Student: The target is the FeS assembly SUF system protein: MGDISEDQIMEQLEEVVDPEFDINIVDLGLIYEVTVEGNKVDILMTLTTRGCPFHGIFRDIINEELNKLDGVEEIDIELTFDPHWDPEMMSDEARREFGNIPGRSAF

The starting nanobody, numbered sequentially along its chain, is: QVQLQESGGGLVQAGGSLRLSCAASGSVSRILAMGWYRQAPGKQRELVAAIIVKHRTEYANSVKGRFTISRDNAANTVYLQMNSLKPEDTAVYYCNVRRHLGGGYSEDYWGQGTQVTVSS

Tutor: Every structure and binding effect discussed here is computed rather than measured.

Student: The binder's Arg30 contacts target Glu33, Leu44 and Glu78, while His55 hydrogen-bonds to the target backbone at Met89 and Met90. Is Arg30Gly with His55Arg favourable or unfavourable?

Tutor: Unfavourable, as predicted against the starting design, our reference. No reliable binding position emerges, so neither mutation can be singled out.

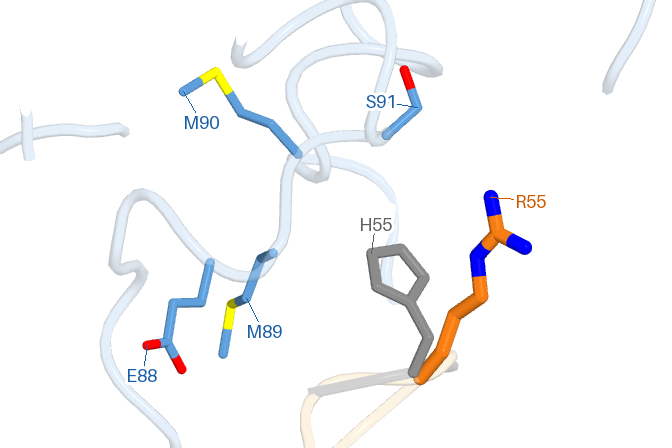
His55Arg is overlaid on the earlier pose near target Met89 and Met90, with the old side chain gray, the new orange and target residues blue. These views use one predicted model apiece and draw its polar contacts as dashes; the text follows the consensus of the predictions, so the two can differ.

Student: Ile52 rests on target Pro83, and Arg98 forms a salt bridge with target Asp82. Is Ile52Val with Arg98Met harmful or helpful?

Tutor: Harmful in the prediction, with the complex left uncertain. Uncharged methionine cannot keep that bridge, which may contribute.

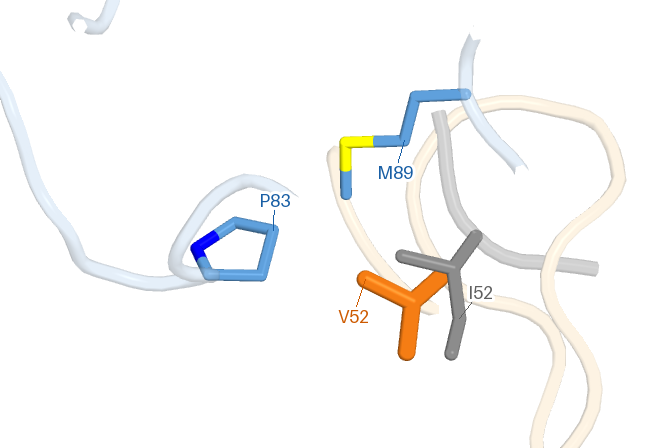
Ile52Val is shown near target Pro83 and Met89.

Student: Arg56 pairs with target Asp86 and lies against Glu88 and Met89. True or false: Arg56His with Ile52Leu changes binding very little.

Tutor: False; predicted binding deteriorates. The placement is unclear, but shorter, mostly neutral histidine probably suits Asp86 less.

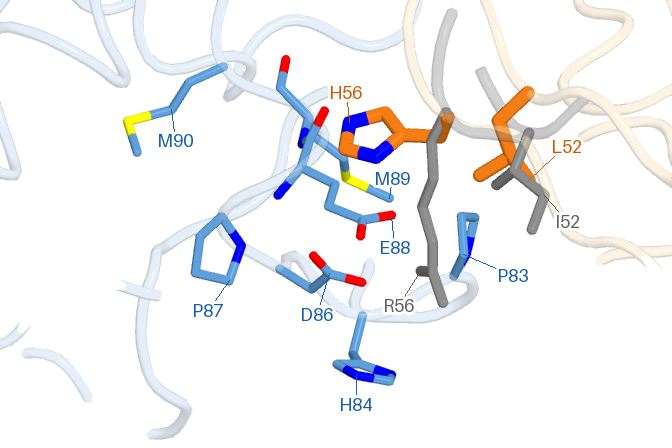
Arg56His and Ile52Leu are overlaid on the earlier pose near target Pro83 and Asp86.

Student: How does Arg30Glu with Ile52Trp compare, given the old salt bridge to target Glu78 and contact with Pro83?

Tutor: Its predicted affinity falls short of the reference. Without a dependable structure, repulsion from Glu78 and crowding by tryptophan are only possibilities.

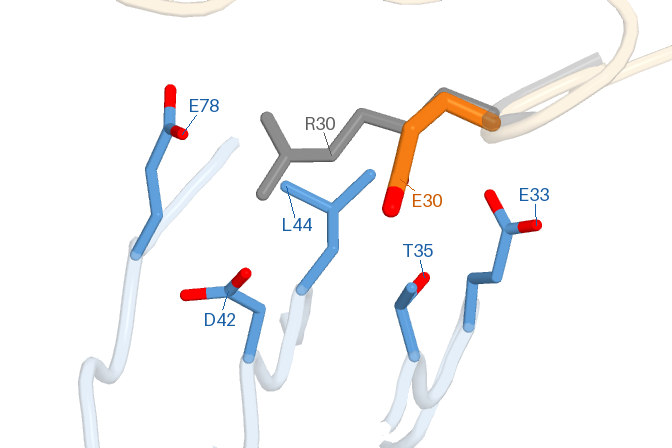
Arg30Glu is overlaid on the earlier pose near target Glu33 and Glu78.

Student: In the binder's CDR3 loop, Gly102 grazes target Glu78 and Gly104 has no lasting contact. Would Gly102Arg with Gly104Asp loosen the hold?

Tutor: No, the modelled hold tightens greatly, making this the reference. Asp104 forms a salt bridge with target Arg50, lies against Phe81 and hydrogen-bonds to its backbone, while Arg102 still only grazes Glu78. Elsewhere, Arg30 gains a bridge to target Glu33, and Gly103 a backbone bond to target Thr80. The contacts suggest Asp104 matters more, though it is not tested alone.

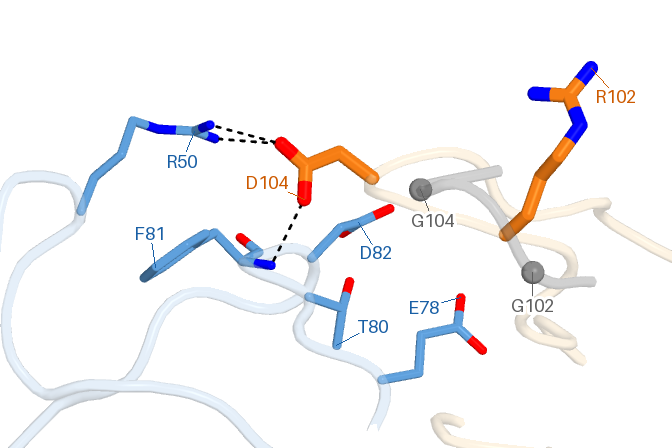
Gly104Asp and Gly102Arg are shown with target Arg50, Glu78 and Phe81.

Student: Lys54 has no steady partner, while Arg56 now bridges to target Asp86 and Glu88. Suppose Lys54Arg and Arg56Lys are introduced. What happens?

Tutor: Probably little change in computed binding, so the reference stays. Arg54 bonds to the backbone of target Ile31, while Lys56 bridges only to Asp86. Gain and loss may cancel.

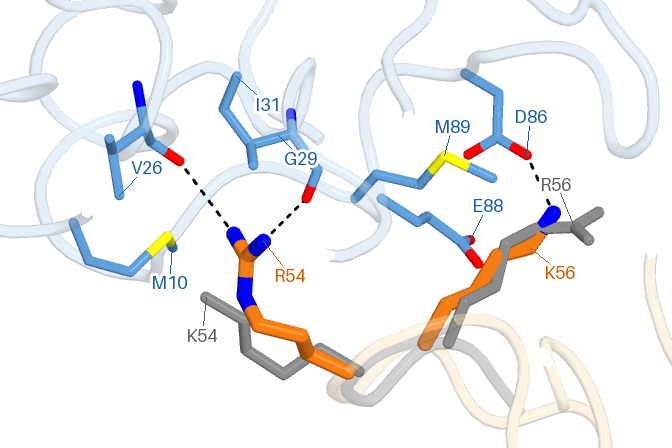
Arg56Lys and Lys54Arg are shown with target Ile31, Asp86 and Glu88.

Student: Gly103's backbone bonds to target Glu78 and Thr80, and Arg98 pairs with target Asp82. Is Arg98Met with Gly103Ile favourable?

Tutor: It is predicted to be strongly unfavourable, with no trustworthy placement. Both Arg98Met variants lose ground, suggesting the charge matters, though branched isoleucine may also strain the loop.

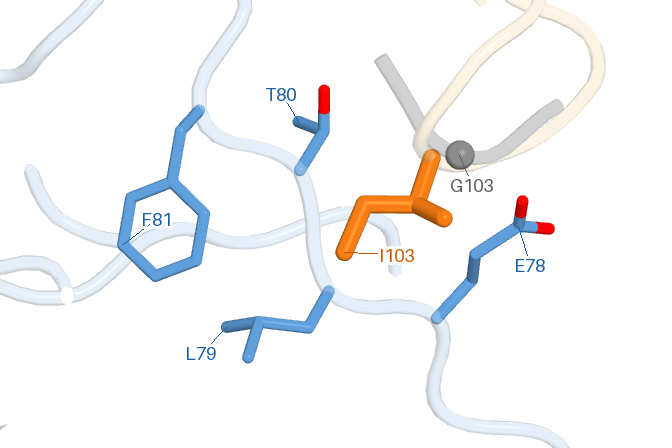
Gly103Ile is shown beside target Glu78 and Thr80.

Student: His100 lies on target Leu44 and Thr80 and hydrogen-bonds to Glu78, also Arg30's partner. Does His100Tyr with Arg30Gly help or harm?

Tutor: It greatly harms the modelled complex, whose arrangement becomes uncertain. The larger tyrosine may not fit histidine's place.

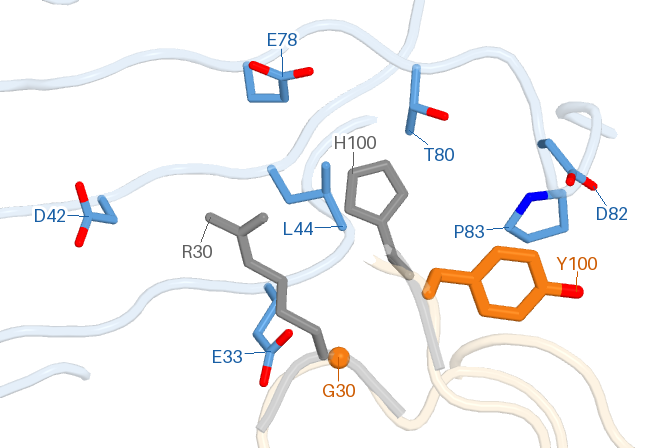
His100Tyr and Arg30Gly are shown with target Glu33, Leu44 and Glu78.

Student: His55 now bonds to the target backbone at Glu88 and Met90, and Gly103 to the strand carrying Glu78. True or false: His55Gln with Gly103Arg changes little.

Tutor: False; predicted binding deteriorates sharply. The new contacts are unresolved, but position 103 may need glycine's flexibility more than a charge complementing Glu78.

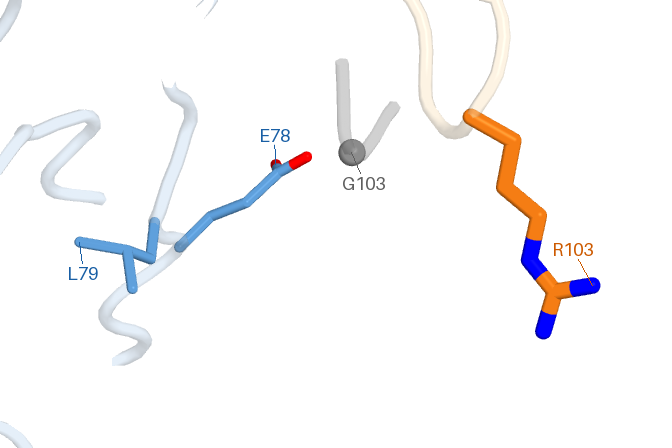
Gly103Arg is overlaid on the earlier pose beside target Glu78 and Leu79.

Student: Ile31 brushes target Glu33, and Ser106 hydrogen-bonds to target Asp82. How does Ile31Tyr with Ser106Thr compare?

Tutor: It falls far short of the reference in computed affinity and has no settled position. Added bulk at either site could be responsible.

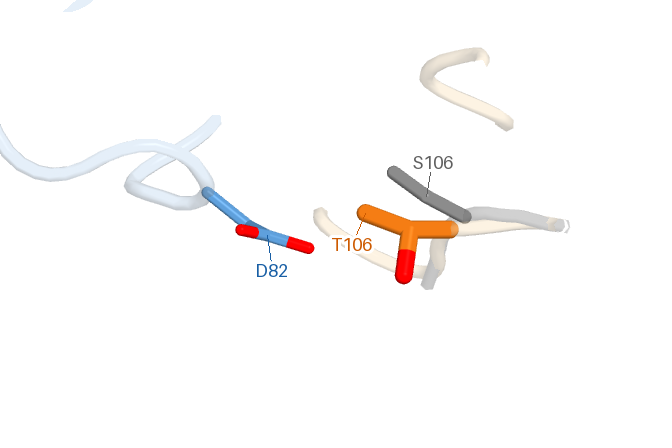
Ser106Thr is overlaid on the earlier pose beside target Asp82.

Student: Arg102 skims target Glu78, to which Gly103 bonds. Would Arg102Gly with Gly103Asp loosen the hold?

Tutor: Yes, the predicted hold loosens greatly. The geometry is doubtful, but aspartate near Glu78 plausibly brings repulsion.

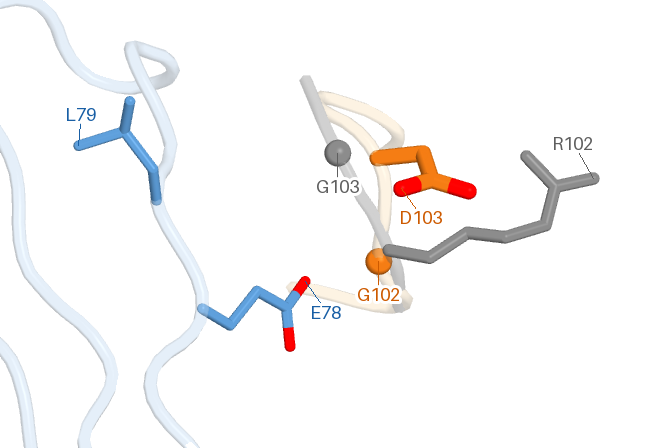
Gly103Asp and Arg102Gly are shown with target Glu78 and Leu79.

Student: Leu32 and Val53 both sit against target Tyr32 and Pro83, with Leu32 also reaching target Leu44. What would Leu32Val with Val53Tyr do?

Tutor: Binding is expected to weaken greatly, and no clear arrangement emerges. Shrinking one side chain while enlarging the other may spoil a close hydrophobic fit.

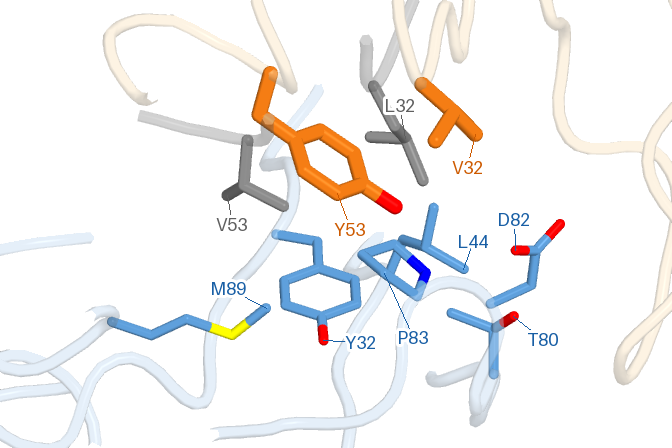
Val53Tyr and Leu32Val are shown with target Tyr32, Leu44 and Pro83.

Student: Ala33 makes no regular contact, and Arg56 bridges to target Asp86 and Glu88. Is Ala33Thr with Arg56Lys favourable or unfavourable?

Tutor: Favourable in the prediction, and it becomes the reference. Thr33 has no steady contact either. Lys56 keeps the Asp86 bridge, loses the Glu88 one and touches target Met89, whose backbone gains a bond from His55. These contacts do not clearly explain the gain.

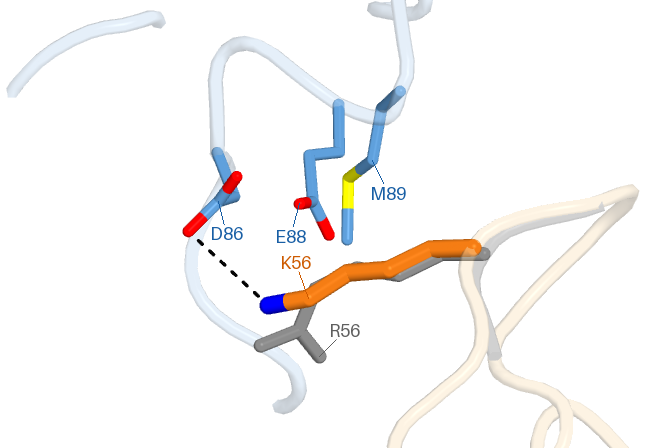
Arg56Lys is shown with target Asp86, Glu88 and Met89.

Student: Is Leu32Gln with Arg102His harmful or helpful, given leucine's hydrophobic contacts and arginine's faint touch on target Glu78?

Tutor: Harmful, as modelled. Gln32 keeps target Leu44 and bonds to Glu33, but leaves Tyr32 and Pro83. Arg30 loses its Glu33 bridge, Lys54 gains a bond to target Tyr32's backbone, and His102 stays peripheral. As with valine, losing leucine's nonpolar fit may be the cost.

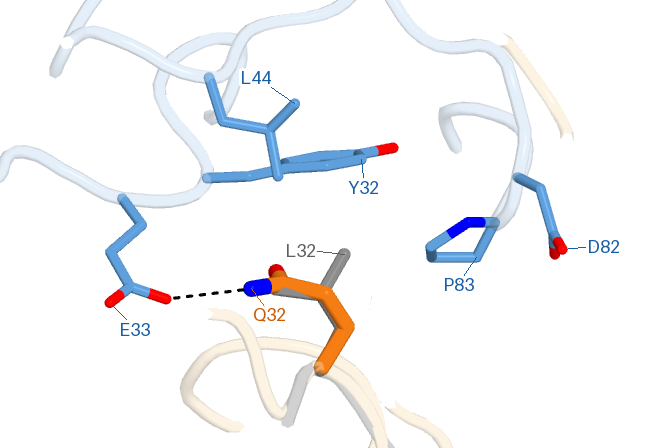
Leu32Gln is shown with target Tyr32, Glu33 and Leu44.

Student: Arg30 bridges to target Glu33 and Glu78, and Leu101 brushes the latter. Lys54 bonds to the target backbone at Ile31, and His55 at Glu88 through Met90. True or false: Arg30Gly, Lys54Arg, His55Gly and Leu101Ile together change little.

Tutor: False; predicted binding improves, giving a new reference. Arg54 lies against target Gly29, Tyr32 and Met89. Gly30 keeps the backbone bond to Glu33, while Gly55 and Ile101 have no stable contacts. Perhaps Gly55 lets Arg54 settle, but no mutation is isolated. Arg30's bridges appear dispensable here, so the earlier Arg30Gly losses may reflect the accompanying mutations.

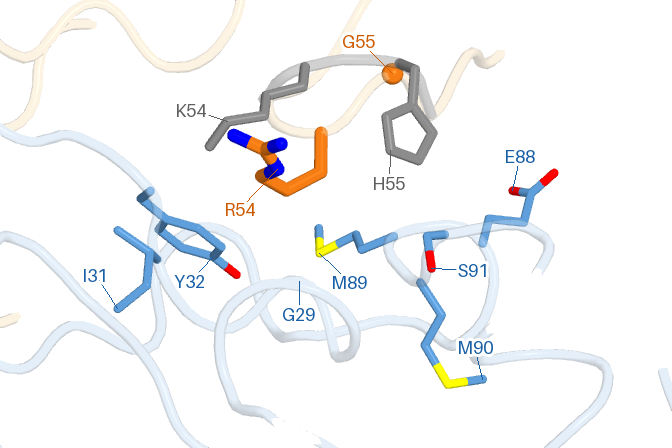
Lys54Arg and His55Gly are shown with target Gly29, Tyr32 and Met89.

Student: Val53 touches target Tyr32 and Pro83, and Gly103 bonds to target Glu78 and Thr80. Would Val53Leu with Gly103Asp loosen the hold?

Tutor: Yes, the computed hold is far looser. Asp103 keeps the backbone bonds but puts negative charge beside Glu78. Leu53 adds target Met89, while Arg54 loses its packing. Repulsion and displacement of Arg54 may both contribute.

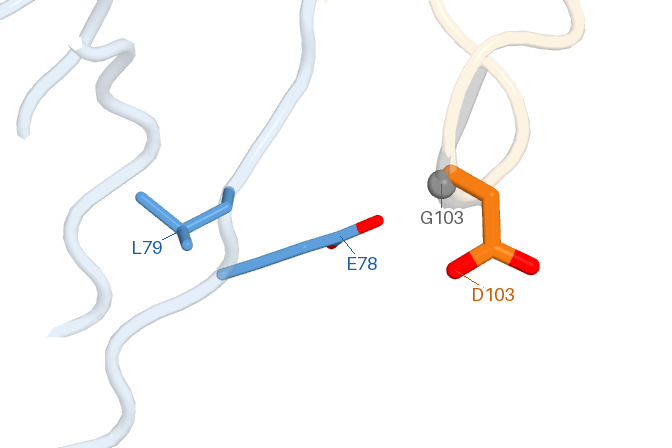
Gly103Asp is shown beside target Glu78 and Leu79.

Student: Which design is best overall?

Tutor: The one carrying Arg30Gly, Ala33Thr, Lys54Arg, His55Gly, Arg56Lys, Leu101Ile, Gly102Arg and Gly104Asp. It has a confidently modelled interface and far better predicted binding than the start: QVQLQESGGGLVQAGGSLRLSCAASGSVSGILTMGWYRQAPGKQRELVAAIIVRGKTEYANSVKGRFTISRDNAANTVYLQMNSLKPEDTAVYYCNVRRHIRGDYSEDYWGQGTQVTVSS

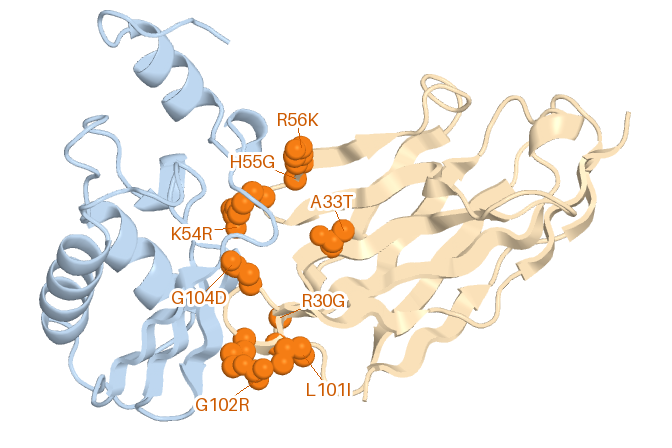
The final complex shows the target in pale blue, the binder in pale orange and the changed side chains as orange spheres.

Student: What does this target want from a binder?

Tutor: The predictions favour nonpolar Leu32, Ile52 and Val53 on the target's patch of Tyr32, Leu44 and Pro83, with Arg54 packed alongside. They favour matched charges: Asp104 for target Arg50, Arg98 for target Asp82, and lysine or arginine at 56 for target Asp86. His100 and Gly103's backbone hydrogen-bond to the target strand carrying Glu78 and Thr80, and Ser106 to Asp82.

They disfavour replacing Gly103, putting acids near target Glu78, removing the positive charge at 56 or 98, and resizing the hydrophobic residues or making them polar. Since every variant combines mutations, these single-position lessons remain inferences.